The target is a secreted salivary gland peptide from ticks (Ixodidae), possibly a single domain of it.

Target sequence: MVDNSSDVFSLLKKICTLQEERAYTYRLFEEGHKIYLSTGPNYDFPTFRELVCEVTQEFKRISAGMVDIERRLRSDCNAAHLADYVRALLDEEKVKLELTARLQLAKQDLLDNPDEHKNQADVVTMKKR

Starting nanobody, numbered sequentially along the chain: QVQLVESGGGLVQAGGSLRLSCGASGTISRLISMGWYRQASGKQRELVASITYGGTIYYADSVKGRFTISRDNAKNTVYLQMNSLKPEDTAVYYCKALILSDGKLGIYWGQGTQVTVSS

This is the structural model for those sequences.
Amino acid sequence: MVDNSSDVFSLLKKICTLQEERAYTYRLFEEGHKIYLSTGPNYDFPTFRELVCEVTQEFKRISAGMVDIERRLRSDCNAAHLADYVRALLDEEKVKLELTARLQLAKQDLLDNPDEHKNQADVVTMKKR
Amino acid sequence: QVQLVESGGGLVQAGGSLRLSCGASGTISRLISMGWYRQASGKQRELVASITYGGTIYYADSVKGRFTISRDNAKNTVYLQMNSLKPEDTAVYYCKALILSDGKLGIYWGQGTQVTVSS
Repeated sequence: MVDNSSDVFSLLKKICTLQEERAYTYRLFEEGHKIYLSTGPNYDFPTFRELVCEVTQEFKRISAGMVDIERRLRSDCNAAHLADYVRALLDEEKVKLELTARLQLAKQDLLDNPDEHKNQADVVTMKKR
Repeated sequence: QVQLVESGGGLVQAGGSLRLSCGASGTISRLISMGWYRQASGKQRELVASITYGGTIYYADSVKGRFTISRDNAKNTVYLQMNSLKPEDTAVYYCKALILSDGKLGIYWGQGTQVTVSS
């Protein structure tokens, strides 16, 4: 490795770009879900499913990019400390996506069953995380 | 009111090339994804290629290496470059878009453009 610091800096910039794209993807997912919920009681699920497919493809691309950066930091740049940080981000991203999906389901249950205070508790608990 | 207009279809000999374009008009907030579908006579419509807002591209196995999808975000236009065309590529080609505009999420289709590949 002749220019190790330049390679690391380039990879860190790519991490920032991928995280910005991830944040945008979440905003789009949440905005689309909000629109979907507003189509009730005749929910436009086919259109929302299309958005879920597109968003899922983007999350997969972003995660694959982060996995590639982790590998390069660990094996090419001898920067295991930074690679461990990337792994921690990947693990947190998986949890956040799961919680986002559960929150969406709970929000729909709340709208369909407004007197169920369990549904409200589930939504509040998910938002706190 | 969003409209998709395809162009670039026609008759071409096997081995030839065509470039399809699909322009989206009207008030558009975000083009989330665009794609090309095709339907040959007597068959079901199939996805040929698609591209997301982030540039993630899909190709059907039957067109990989021969077709290239691209988009020009400034013009709200998607292109399909079709090279090494075969008679089995003969179909009506449809543009499809997923668009978020003015608080509405919608799926839009063009009217289609005929592609005919003669042997």

Nothing was measured: all structures and effects on binding are a model's predictions.

The first trial combined L100N, G106Y and I107V in the binder's CDR3. Of the two, the starting design was by far the better predicted binder. L100 had rested against target E31 and I35, G106 had grazed T47, and I107 had lain against T47 and E50. The variant could not be placed reliably, and no single swap could be blamed. The starting sequence remained the working design.

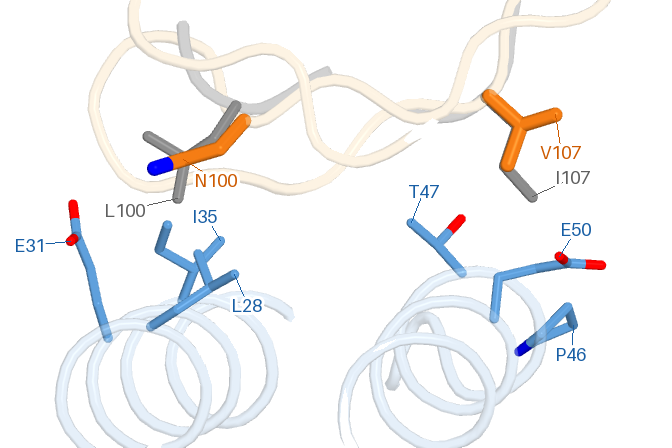
L100N and I107V overlaid on the earlier pose near target E31, I35, T47 and E50, with old side chains gray, new ones orange and target residues blue. In every panel, a dashed line is a polar contact in that particular model; only those that persist from model to model count as bonds in the text.

The S33P variant, altered in CDR1, showed sharply reduced predicted binding. Serine had touched target E54 and hydrogen-bonded to it, whereas the variant found no dependable position. Proline cannot donate a hydrogen bond and also constrains the backbone, which may have distorted the loop.

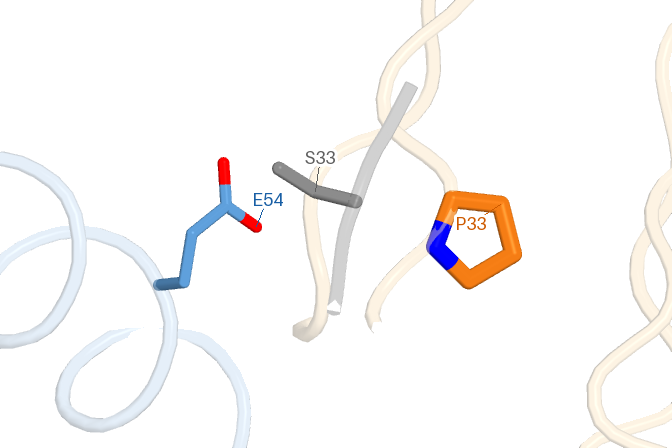
S33P beside target E54.

Introduced alone, L100S greatly impaired modelled binding and left the binder's placement uncertain. Leucine had covered target I35 and E31, whose side chain has a nonpolar stem. Small, polar serine probably could not fill that space.

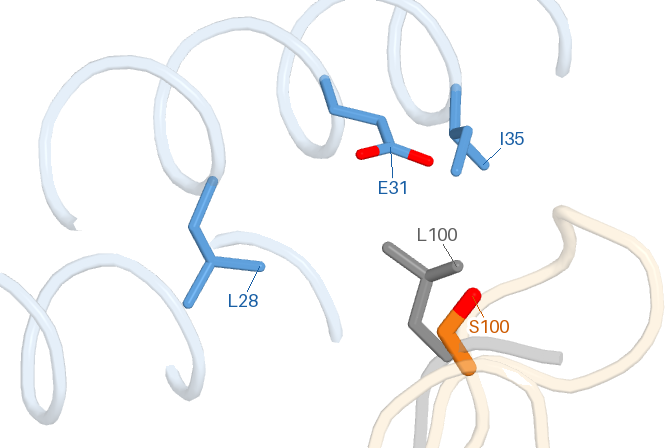
L100S overlaid on the earlier pose, near target L28, E31 and I35.

Between the working design and the L100K variant, the prediction strongly favored the working design. Lysine might in principle have paired with target E31, but no trustworthy complex emerged. Together with the serine result, this suggested that the site needed nonpolar bulk more than a complementary charge.

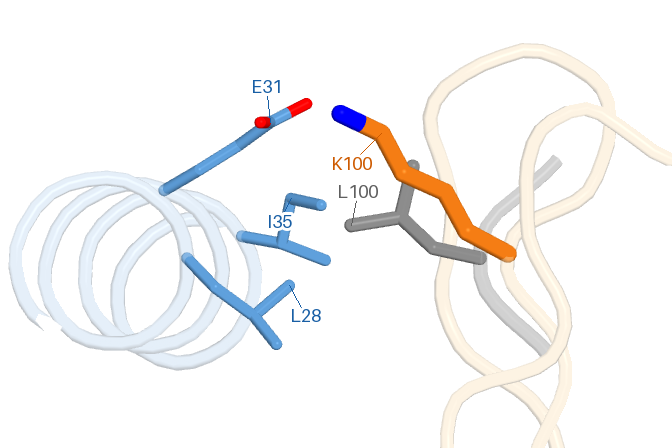
L100K overlaid on the earlier pose, near target L28, E31 and I35.

The G54L variant, altered in CDR2, showed improved predicted binding. Glycine had only brushed target E58 and R61. Leucine settled against E21 and E58, and the binder's T56 gained close contact with R61. The new side chain probably filled vacant space along the glutamate stems. G54L entered the working design.

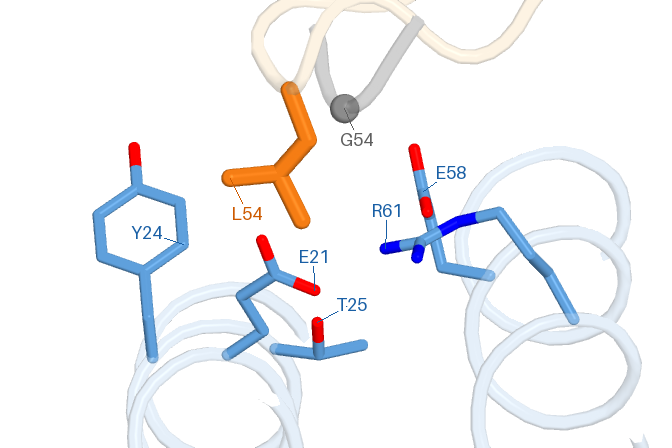
G54L among target E21, Y24, T25, E58 and R61.

Introduced together, S33E, L100F and I107L severely impaired predicted binding. The old residues had met target E54, the E31 and I35 patch, and T47 and E50, respectively, but the variant had no credible placement. A glutamate facing target E54 could have been repelled, although this trial did not separate that effect from the other swaps.

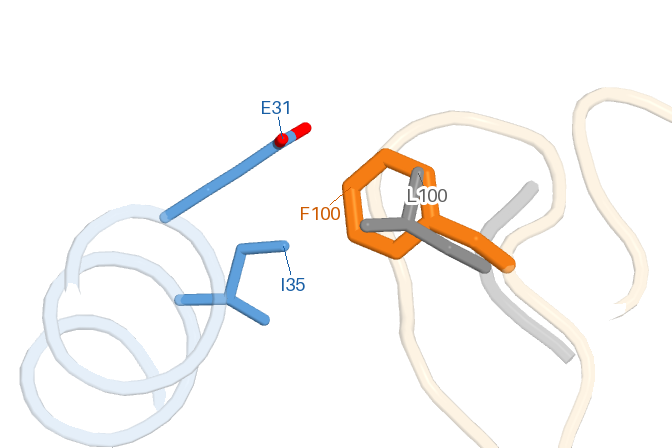
L100F overlaid on the earlier pose, near target E31 and I35.

Compared with the working design, the L100I variant was the better predicted binder. Isoleucine touched target E31 and I35 just as leucine had, so the contacts did not explain the gain. Branching closer to the backbone may have improved the fit or steadied the loop. L100I was carried forward.

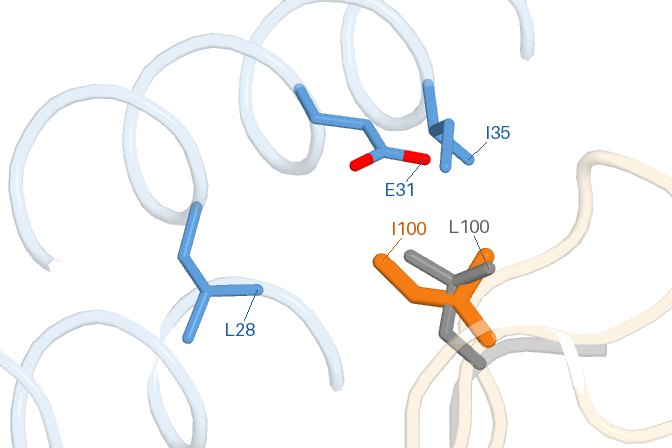
L100I near target L28, E31 and I35.

The variant carrying S33R, L54F and I107V showed reduced predicted binding. R33 replaced serine's hydrogen bond to target E54 with a salt bridge and also hydrogen-bonded to Q57. F54 kept target E21 but traded E58 for Y24, and V107 kept E50 but left T47. Meanwhile, the binder's Y53 lost its hydrogen bond to T25 and its contact with L28 and E58, and binder R30 came near the like-charged target R27. These disturbances may have outweighed the new bonds.

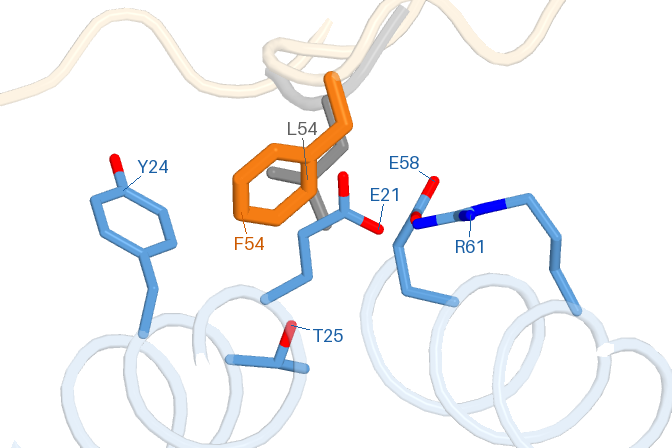
L54F among target E21, Y24, T25, E58 and R61.

Introduced as a set, Y58T, L98I and I107V improved modelled binding. The binder's Y58 in CDR2 had made no lasting contact, whereas threonine hydrogen-bonded to target Q57. In CDR3, I98 kept target E50 and exchanged L51 for E54, while V107 touched only E50. Binder residues I32, Y53 and L105 gained contact with target E54, V55 and F48, respectively, although S33 lost its hydrogen bond to E54. The binder seemed to sit more snugly, but no swap could be credited alone. All three joined the working design.

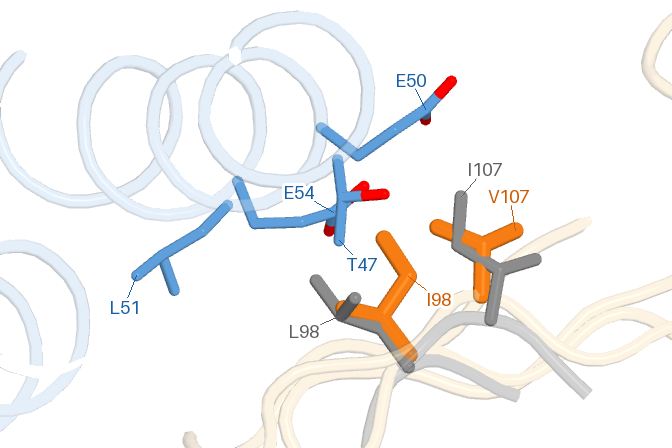
L98I and I107V near target T47, E50, L51 and E54.

Weighed against a variant with S33K, T56M and K104F, the working design was much the better predicted binder. K33 added a salt bridge to target E54, and position 104 only skimmed I35 with either side chain. M56 stayed against target R61 but lacked threonine's hydrogen bonds to E58 and R61. The binder's T52, Y53 and T58 also lost contacts with E58, V55 and Q57, respectively. The salt bridge apparently could not compensate for a loosened CDR2.

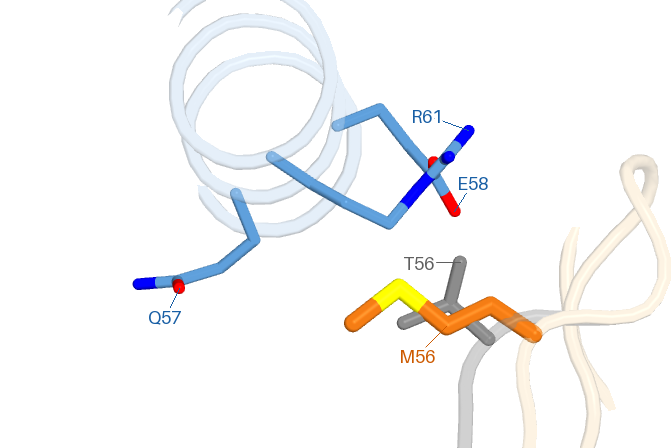
T56M near target Q57, E58 and R61.

The L54Q variant showed weaker predicted binding. Glutamine kept target E21, left E58 for Y24 and hydrogen-bonded to T25, while the binder's S33 regained its bond to E54. However, binder Y53 lost both its own bond to T25 and its close fit against T25 and L28. Like phenylalanine earlier, glutamine reached toward Y24 and may have displaced its neighbor.

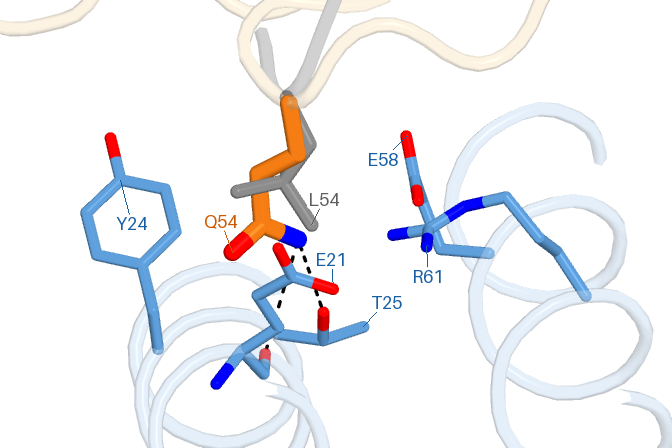
L54Q among target E21, Y24, T25, E58 and R61.

When introduced into CDR1, R30K had essentially no effect on predicted binding. Lysine preserved the salt bridge to target E31 but gave up arginine's contact with L28, and the binder's L105 shifted from target F48 to I35. Either positive side chain seemed adequate here. The working design kept arginine.

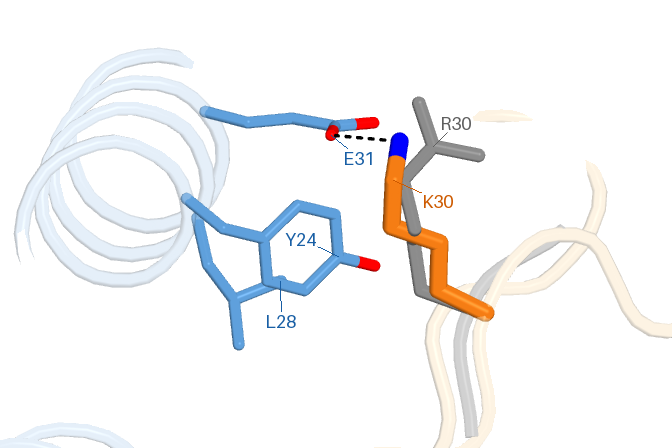
R30K near target Y24, L28 and E31.

Of the working design and the T56I variant, the working design was predicted to bind far better. Isoleucine lay against target E58 and R61 but could not hydrogen-bond to them as threonine had. The binder's S33, T52 and Y53 also lost close contact with E54, E58 and T25, respectively. Since both side chains branch in the same place, the missing hydroxyl was the likely cause, consistent with the earlier methionine variant.

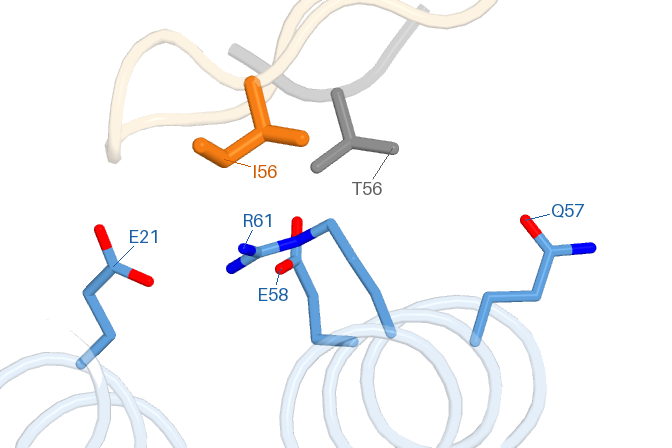
T56I near target E21, Q57, E58 and R61.

The variant with T52I, Y53S and K104A showed greatly reduced modelled binding. I52 touched target E54 and E58 but lacked threonine's hydrogen bond to E58. Y53 had spread across target Y24, T25, L28, V55 and E58, whereas serine offered just a hydrogen bond to Y24. Position 104 stayed peripheral. Binder R30 and L54 picked up contacts with Y24, but I32 and L105 slipped from E54 and F48. Losing the ring and the bond to E58 plausibly both mattered, though neither was tested alone.

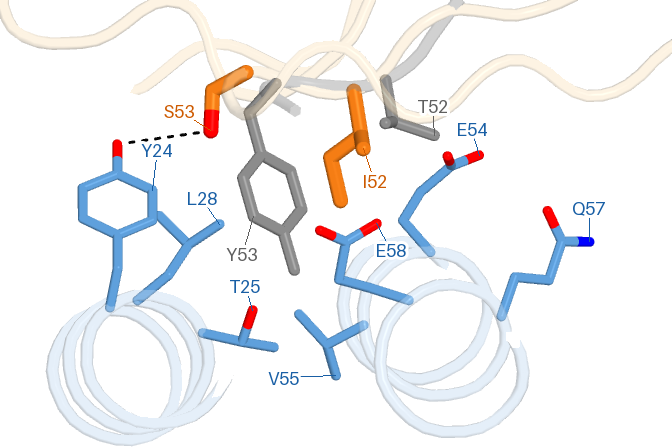
Y53S and T52I near target Y24, T25, L28, E54, V55 and E58.

Introduced on its own, I100W impaired predicted binding. Tryptophan retained target E31 and I35 and extended to L28 and G32, while binder Y53 gained E54. Yet the binder's I32 and L105 lost target L51 and F48. The large ring may have propped its neighbors away from these hydrophobic residues.

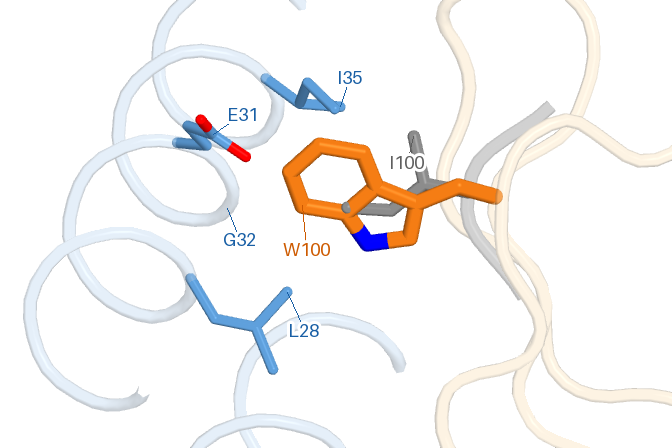
I100W against target L28, E31, G32 and I35.

Between the working design and a variant with I32L, I98R and V107R, the prediction heavily favored the working design. R98 formed salt bridges with target E50 and E54, where isoleucine had made nonpolar contact. R107 added a salt bridge to E50 and a hydrogen bond to T47, and binder S33 bonded to E54 again. But L32 kept only target L28, losing L51 and E54, while binder R30 and L105 lost L28 and F48. Exposed charge pairs, which compete with water, probably could not repay the lost packing.

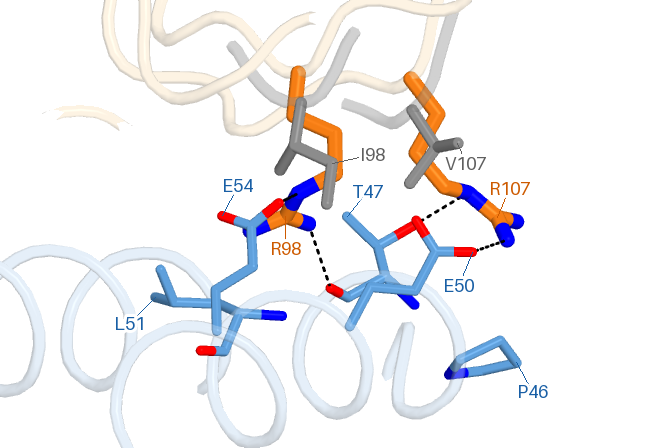
I98R and V107R near target T47, E50, L51 and E54.

The variant combining L54V, I100F and L105A showed much weaker predicted binding. V54 only grazed target E21 and E58, which leucine had covered. F100 added G32 and L51 to its contacts with target E31 and I35, while A105 touched I35 in place of T47, F48 and L51. Binder I32 also lost L51 and E54, and Y53 lost V55. The ring apparently did not make up for two shortened side chains, though their separate effects remained unknown.

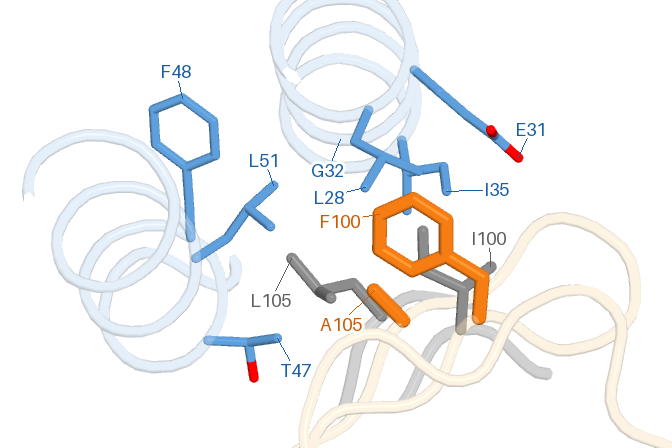
I100F and L105A near target E31, G32, I35, T47, F48 and L51.

The best design overall carried G54L, Y58T, L98I, L100I and I107V. It was predicted to bind far better than the start, with a confidently modelled interface.

Final sequence: QVQLVESGGGLVQAGGSLRLSCGASGTISRLISMGWYRQASGKQRELVASITYLGTITYADSVKGRFTISRDNAKNTVYLQMNSLKPEDTAVYYCKAIIISDGKLGVYWGQGTQVTVSS

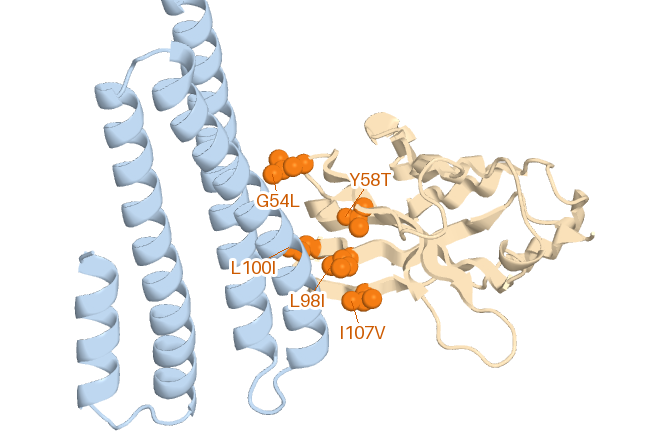
The whole final complex, with the target pale blue, the binder pale orange and side chains that differ from the start shown as orange spheres.

The predictions favor a binder that covers this target's helices with medium-sized aliphatic side chains. Isoleucine suits position 100 against target E31 and I35, and leucine suits position 54 against E21 and E58. Binder I32 and L105 cover the hydrophobic patch of target L28, F48 and L51, while I98 and V107 lie along E50, although support for these four came from combined swaps. The ring of binder Y53 spans target Y24, T25, L28, V55 and E58, and losing its contacts repeatedly accompanied weaker predicted binding.

The favored polar contacts are specific. Threonine at binder position 56 bonds to target E58 and R61, supported by T52 at E58 and T58 at Q57. Arginine or lysine at position 30 pairs with target E31, and binder K96 pairs with E50. The predictions argue against proline at 33, glutamine at 54, a nonpolar residue at 56, and a polar, charged or oversized residue at 100. Although the target surface is rich in glutamate, no variant that added salt bridges was predicted to bind better, and each lost existing contacts elsewhere.